The binder covered a largely helical surface of EXOC1, where leucine, valine and methionine side chains formed a hydrophobic patch with a polar and charged rim.

The target sequence was: MQEFANQAESIFKGSDRHTHLDKSYSALVKVVYQQIDRVSTEHGKTPREVVMLENFHHMFSVLSQLKIPCLDGDRKEAKQVYQDNLSVYTTNLLGRPLEKIQVFFEGVESKIASGVKPEEVGYQLAFSKQELRKVIKEYSGKEVKKGLDHVYKKVEKHLCEEENLLQVVWFSMQEEFIKQIKHYEDLINKCYPDSGISLSFSVTDVLQFFSEIAQAH

The starting design, a 63-residue minibinder, was: MRYIAILAFLILISEMSGNPQAKKLAEKYEPRDDDKEDIDEAKELFRELFRDSGDSSFEDFFS

This is the structural model for those sequences.
Amino acid sequence: MQEFANQAESIFKGSDRHTHLDKSYSALVKVVYQQIDRVSTEHGKTPREVVMLENFHHMFSVLSQLKIPCLDGDRKEAKQVYQDNLSVYTTNLLGRPLEKIQVFFEGVESKIASGVKPEEVGYQLAFSKQELRKVIKEYSGKEVKKGLDHVYKKVEKHLCEEENLLQVVWFSMQEEFIKQIKHYEDLINKCYPDSGISLSFSVTDVLQFFSEIAQAH
Amino acid sequence: MRYIAILAFLILISEMSGNPQAKKLAEKYEPRDDDKEDIDEAKELFRELFRDSGDSSFEDFFS
């Protein structure tokens, strides 16, 4: 190996050898990505999106440390695949803590998409102020924190040997959950103006919940 | 080992070029004796998939 590498670099054809090596690197990365994708679809206890986000997180890390210029595009792809699967995983898990609120506002958004004006959605019997108050009442801060604790336990089980990644995922879930809450606050303001209706918890409460849950575990 | 494909990748890169960073990263994943059969299987699967893709440059490093 060393004798071959020394000759390729010092004599001649070094440029040809580097081009050949670069093509081999690129081909190998594509095969690795295909194998990760294949493994992620195998039946098992771990969701596909978890296998994908774990493997592409590590692949991004190793490509970032290798610093092989011809693989820069593959490095960026690994980051994108990681982020996409993290988003899928986050969406799947964060649907449970506010499930009925999510279902309610999906219905509201469906009505708006069908042509109903936002300020008129509340005139629909299924999306009245009274129905909104009923749904919000089920989600005290205590109930929301309990649901998020359940989410953390699932994340911990899925990422049981990935302490650093677990922390990254939990922070990403916090950001997405806050985005969700701000979106619901915006819909309440647009669809139920001057109603005095608000969620039973604040963004500040949510920040506290995520912090306390991580510290307790 | 959940990251067999990545470890096989790092080992193959190290074997192909003697890349010192690839060797260092492969050691960071600490392959164990019970991982050897899984790693060899992944390497051979990679050779098969690469051969099926029609890129002959990969085979030159393993012949």

Every structure and outcome here was computed rather than measured, so even plausible effects on binding remain predictions. Swaps were always made in the binder, and each design was compared with the running best, initially the starting design.

The first design combined Arg2→Ser, Ile6→Lys, Ser57→Gln and Phe61→Tyr, and predicted binding was sharply reduced. No reliable pose emerged. The binder's Arg2 had formed a salt bridge with target Glu54, while its Ile6 had rested against target Asn55, His58 and Met59. Losing that bridge and pushing a charge toward the hydrophobic patch were both plausible costs.

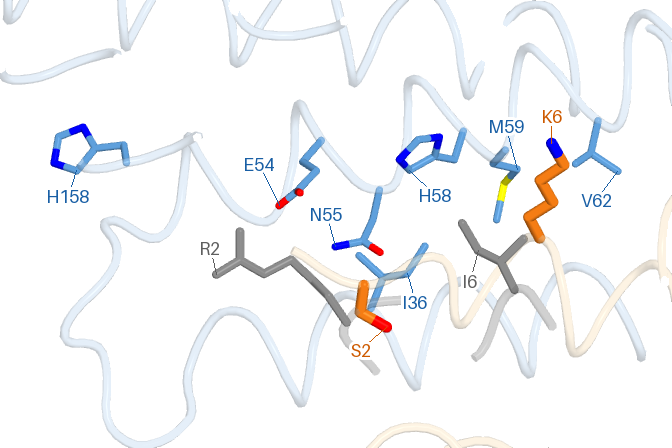
Arg2→Ser and Ile6→Lys near target Glu54, His58 and Met59, with old side chains gray, new ones orange and target residues blue. Throughout, dashed lines are the polar contacts of just the one model drawn; the text follows the consensus of the predictions, so the two can differ.

With Ala5→Val, Ile13→Trp, Glu15→Asp and Phe46→Trp, predicted binding was again greatly reduced, and the binder's placement became uncertain. Its Ile13 had met target Tyr25 and Leu28, and its Phe46 target Leu28, Val31 and Val32. Two tryptophans may have crowded this area.

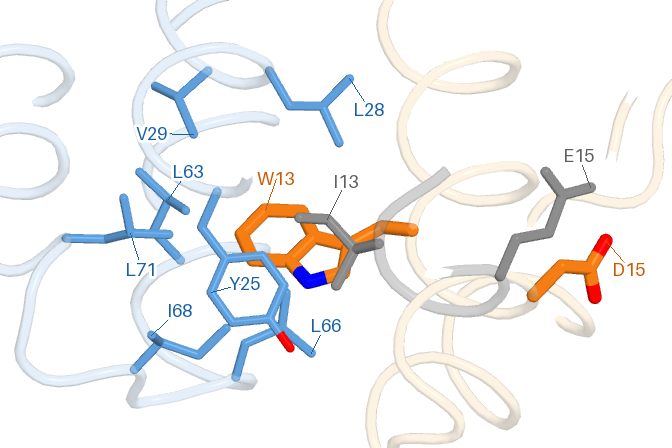
Ile13→Trp and Glu15→Asp, with target Tyr25, Leu28 and Leu66.

Next came Ala5→Tyr, Ile6→Val, Phe46→Met and Asp60→Lys, which improved predicted binding. In the binder's first helix, alanine had only grazed the target, whereas tyrosine lay against target Gln35 and hydrogen-bonded to Arg38. Valine traded target Asn55 for the more hydrophobic Val62, methionine kept phenylalanine's partners, and lysine made no lasting contact. No swap could be credited alone, and all four entered the running best.

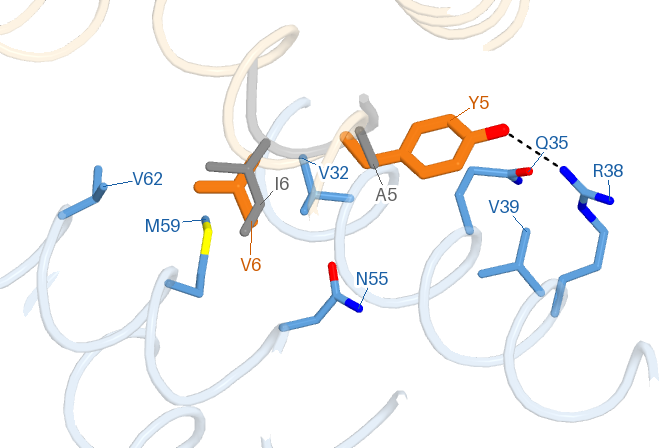
Ile6→Val and Ala5→Tyr, with target Gln35, Arg38, Met59 and Val62.

Ser17→Gly, Gln21→Glu and Ser53→Asn left predicted binding essentially unchanged and were not kept. Glycine gave up serine's hydrogen bond to target Tyr25, and glutamate loosened the contact with target Leu66, suggesting that neither interaction was essential.

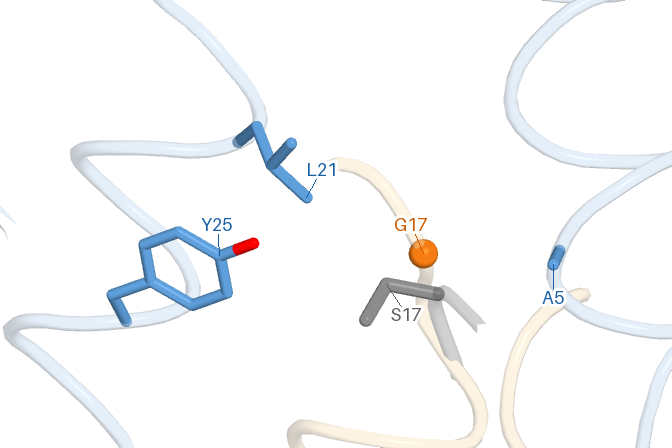
Ser17→Gly, with target Leu21 and Tyr25.

Predicted binding was about unchanged by Phe9→Leu, Met16→Ile, Gln21→Ile and Phe50→Leu, so the running best stood. At binder position 9, leucine lost target Leu63 and Leu66 but still reached Leu28, Val29, Val32 and Met59. A smaller hydrophobic side chain apparently sufficed, although new contacts, such as leucine 50 of the binder with target Leu28, may have compensated.

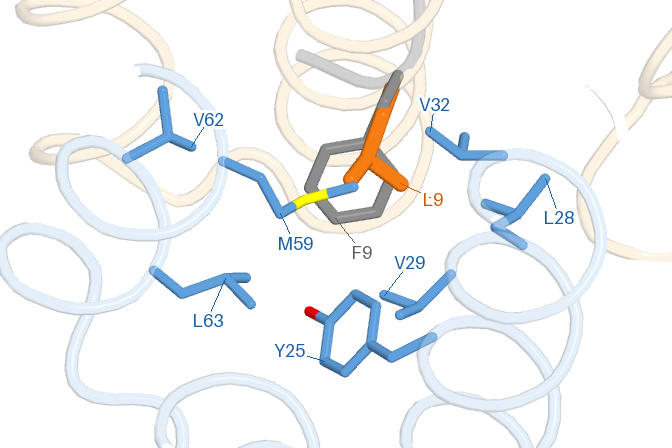
Phe9→Leu, with target Leu28, Val32, Met59 and Leu63.

The design carrying Met16→Trp, Gln21→Val, Ala22→Met and Ser57→Leu showed reduced predicted binding. Tryptophan reached target Leu28 and methionine met target Leu66 and Ile68, but valine and leucine lost contact altogether. Hydrogen bonds to target His20, Tyr25 and His58 disappeared, perhaps outweighing the added hydrophobic contact.

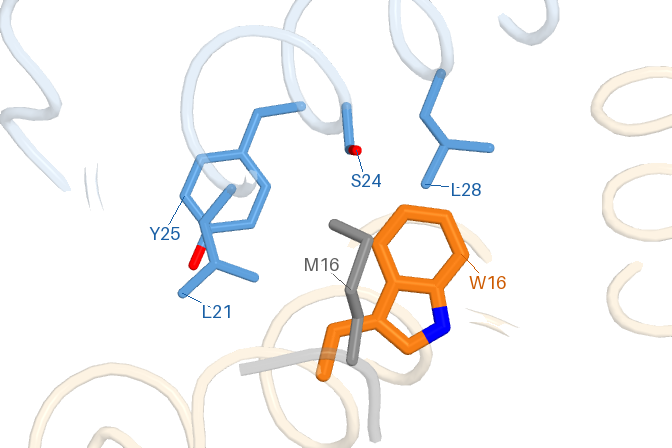
Met16→Trp, with target Ser24, Tyr25 and Leu28.

After Tyr5→Asp, Ile13→Phe, Tyr29→Leu and Leu49→Phe, predicted binding was heavily reduced, with no dependable pose. The two binder tyrosines had hydrogen-bonded to target Arg38 and His58. Their removal, or another bulky ring at binder position 13, could have been responsible.

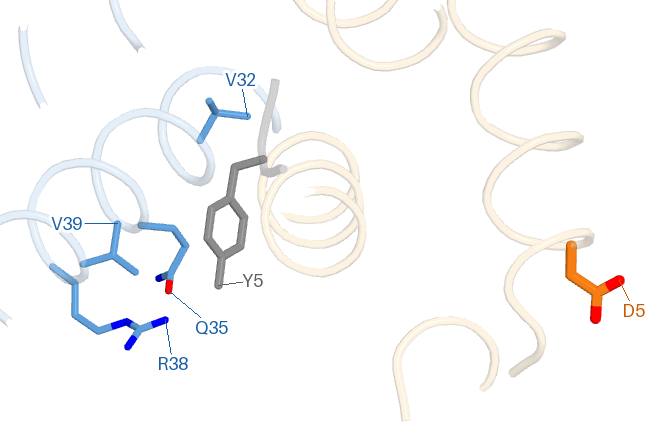
Tyr5→Asp, with the variant laid onto the earlier design's pose beside target Gln35 and Arg38.

Phe9→Tyr, Leu25→Asn and Phe50→Leu reduced predicted binding steeply. Tyrosine hydrogen-bonded to the backbone of target Tyr25 but lost Leu63 and Leu66. Leucine had lost those too without evident harm, so the trouble may have been burying a hydroxyl among nonpolar groups. Asparagine, in the binder's second helix, also surrendered hydrophobic contact with target Val62 and Leu66.

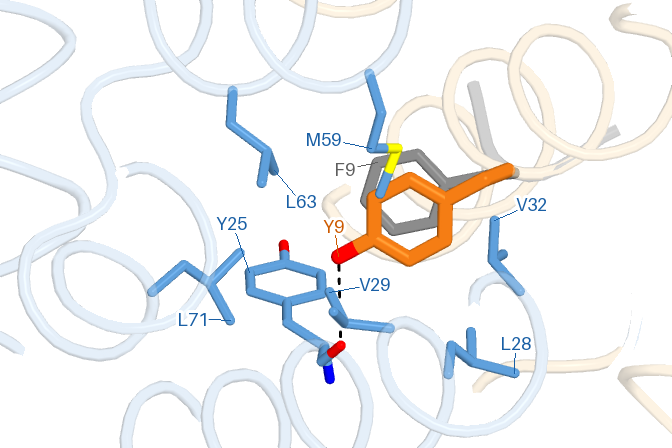
Phe9→Tyr, with target Tyr25, Leu28, Met59 and Leu63.

For Tyr3→Arg, Ile13→Gly and Leu25→Tyr, predicted binding was far reduced, and the model could not place the binder convincingly. The original side chains had touched target His58, Tyr25 and Val62, respectively, among others. Glycine removed a hydrophobic side chain and tends to destabilize helices, making it one likely contributor.

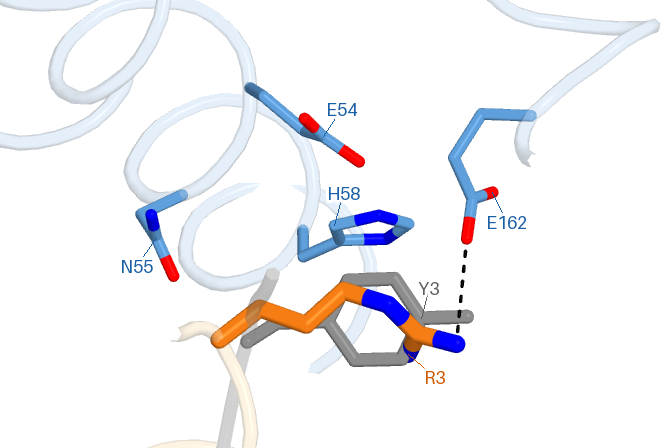
Tyr3→Arg, with target His58 and Glu162.

Together, Tyr5→Ala, Val6→Ile, Gln21→Glu and Glu27→Pro greatly reduced predicted binding. Alanine still touched target Gln35 but could not hydrogen-bond to Arg38, and isoleucine went back from target Val62 to Asn55. Proline made no steady contact, yet may have distorted the binder's second helix.

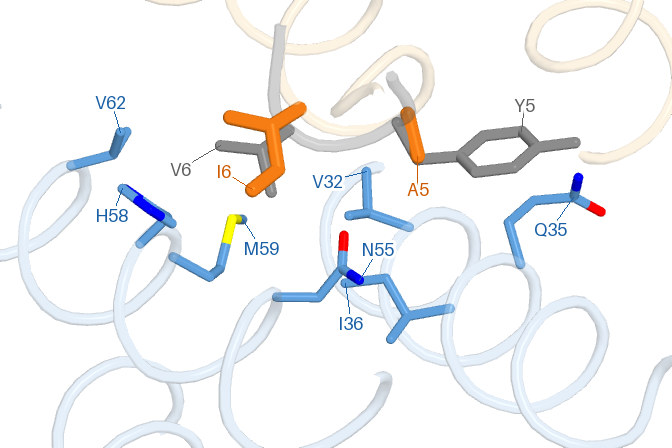
Val6→Ile and Tyr5→Ala, with target Gln35, Asn55 and Val62.

Predicted binding was improved by Ser17→Gly, Leu49→Ala and Phe50→Leu, and all three joined the running best. In the binder's third helix, leucine exchanged target Ala27 for Leu28, while alanine largely withdrew from target Val31. Glycine lost the hydrogen bond to target Tyr25, and binder Phe9 gained target Val62. Smaller side chains may have let the helices settle better, though the glycine and leucine swaps had each appeared earlier in designs that brought no gain.

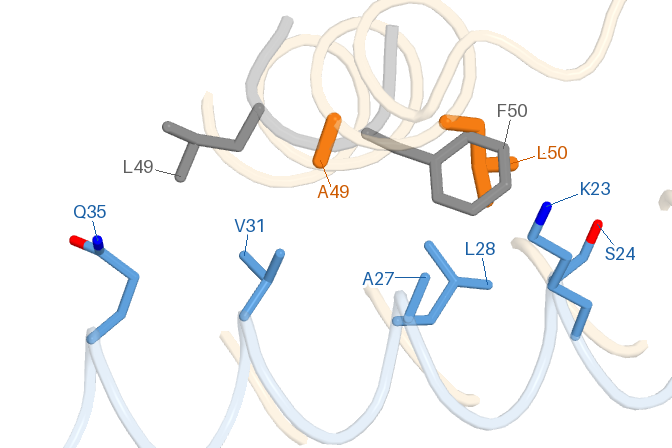
Phe50→Leu and Leu49→Ala, with target Ser24, Ala27, Leu28 and Val31.

Arg2→Tyr, Ile13→Met, Gly17→Pro and Gln21→Leu followed, and predicted binding was reduced. Methionine preserved the contact with target Tyr25, and leucine gained target Leu66 and Lys67. The clearest loss was arginine's network: a salt bridge to target Glu54 and hydrogen bonds involving Asn55 and the His158 backbone, none of which tyrosine replaced.

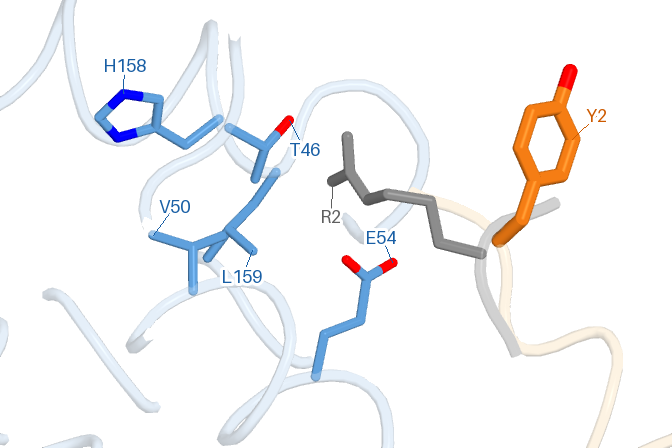
Arg2→Tyr, with target Glu54 and His158.

With Gln21→Glu, Leu25→Gln and Phe58→Leu, predicted binding was effectively unchanged, and the running best stayed. Glutamine kept target Gln65 while losing Val62, and leucine shifted from target His20 to Leu21. Both positions seemed to allow some variation.

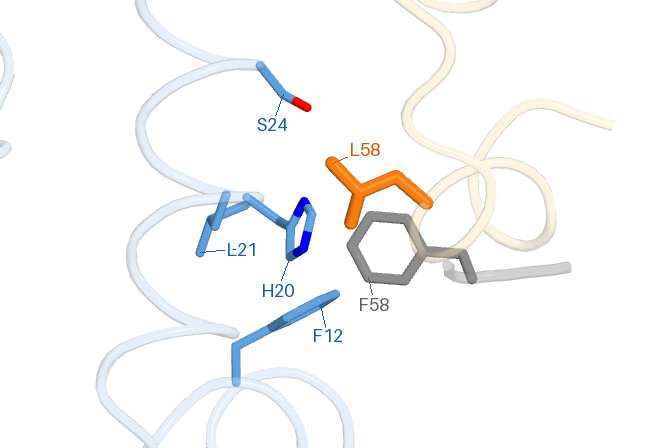
Phe58→Leu, with the old binder laid onto the new pose beside target His20 and Leu21.

Tyr5→Trp, Leu12→Met and Leu45→Gln left predicted binding roughly unchanged and were set aside. Tryptophan lost the hydrogen bond to target Arg38 but covered Val31 and Gln35, just where glutamine retreated. Methionine added contact with target Leu28, so gains and losses may have balanced.

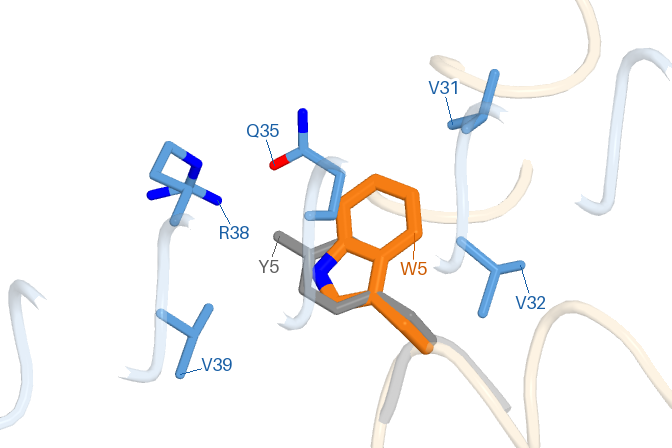
Tyr5→Trp, with target Val31, Gln35 and Arg38.

When Val6→Leu, Leu12→Lys, Gly17→Ile and Gln21→Lys were combined, predicted binding was drastically reduced. The pose shifted: leucine faced target Val32 and Gln35 instead of His58, Met59 and Val62, and binder Arg2 lost its hydrogen bonds to target Asn55 and His158. Leucine's different branching, or a lysine near target Leu28, may have dislodged the first helix.

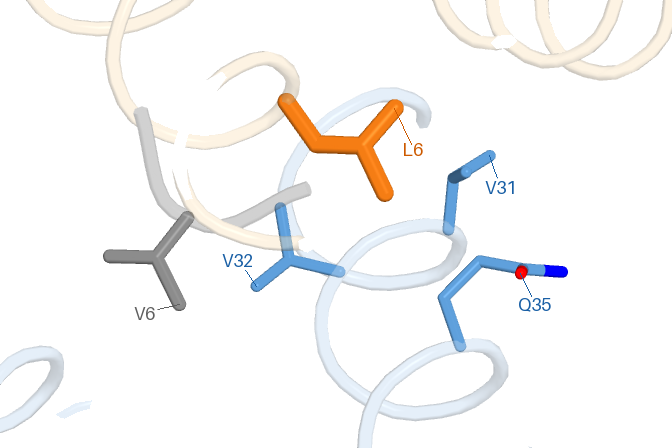
Val6→Leu, with the old binder laid onto the new pose beside target Val32 and Gln35.

Ala22→Gln, Leu45→Arg and Leu50→Phe reduced predicted binding. Although glutamine gained target Leu66, arginine abandoned target Val31 and sat near Arg38, where like charges probably repelled. The restored phenylalanine touched target Ala27 in place of Ser24 and Leu28.

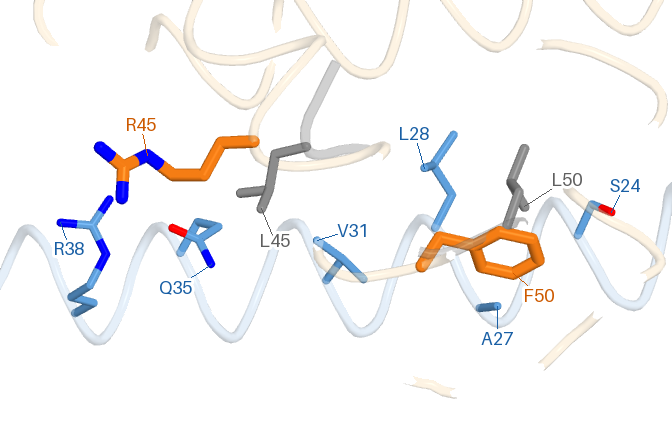
Leu50→Phe and Leu45→Arg, with target Ala27, Leu28, Val31 and Arg38.

Predicted binding was largely unchanged by Val6→Ile, Asp38→Ile, Met46→Leu and Ser57→Glu, which were not retained. This time isoleucine at binder position 6 kept all of valine's partners and added target Ile36, suggesting that either residue could fit. Leucine lost target Leu28, and glutamate lost the hydrogen bond to target His20.

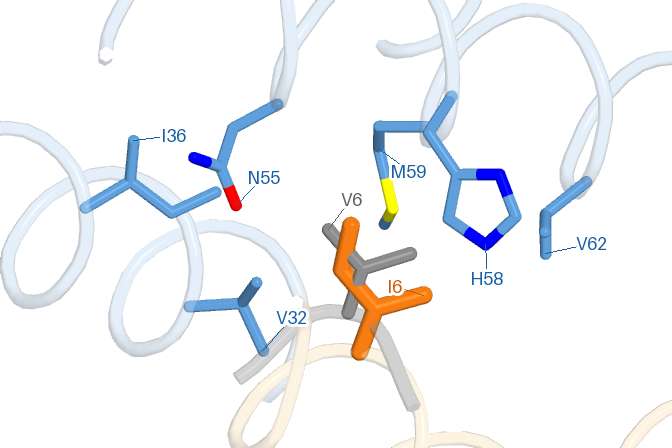
Val6→Ile, with target Ile36, His58, Met59 and Val62.

With Arg2→Leu, Val6→Ala and Phe61→Arg, predicted binding was severely reduced. Leucine forfeited the network around target Glu54, and alanine retained only target Met59. The new arginine formed a salt bridge with target Asp16, which apparently could not offset those losses.

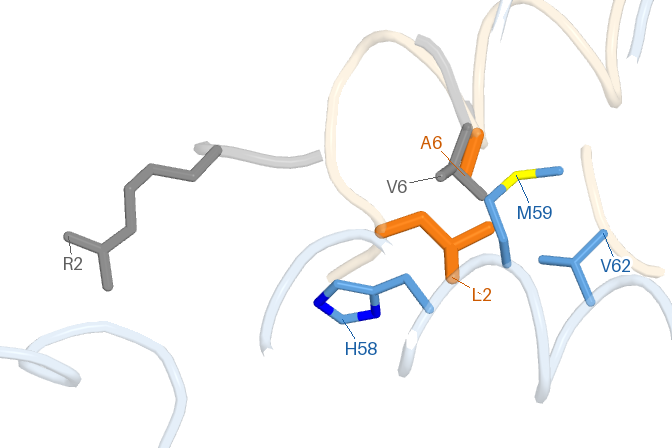
Arg2→Leu and Val6→Ala, with the old binder laid onto the new pose beside target His58, Met59 and Val62.

The best design overall carried Ala5→Tyr, Ile6→Val, Ser17→Gly, Phe46→Met, Leu49→Ala, Phe50→Leu and Asp60→Lys. Its predicted binding was greatly improved over the start, and its interface was modelled with confidence.

Its sequence was: MRYIYVLAFLILISEMGGNPQAKKLAEKYEPRDDDKEDIDEAKELMREALRDSGDSSFEKFFS

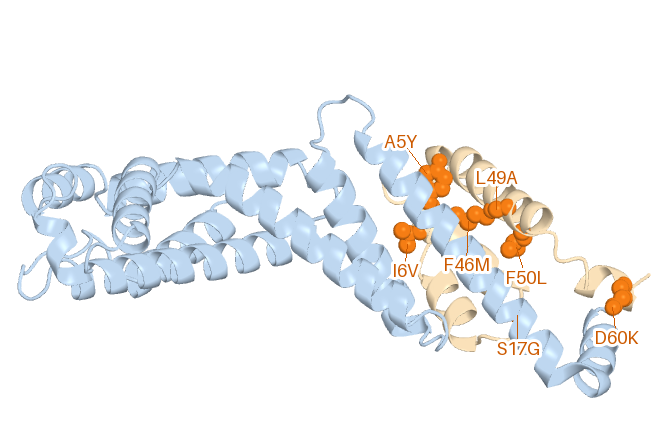
The final complex, with the target pale blue, the binder pale orange and side chains differing from the start as orange spheres.

The predictions favored a hydrophobic core of well-fitted side chains, though grouped swaps left each preference an inference. Binder position 9 suited phenylalanine or leucine against target Leu28, Val29, Val32 and Met59. Position 6 suited valine or isoleucine beside target His58 and Met59, and position 13 isoleucine against target Tyr25. Binder Leu45, Met46 and Leu50 completed the cover over target Leu28, Val31 and Val32.

At the rim, the predictions favored arginine at binder position 2, paired with target Glu54, and a large aromatic at position 5, over target Gln35. They weighed against polar groups at binder positions 6 and 9, aromatic rings or glycine at 13, proline within a helix, and a positive charge beside target Arg38.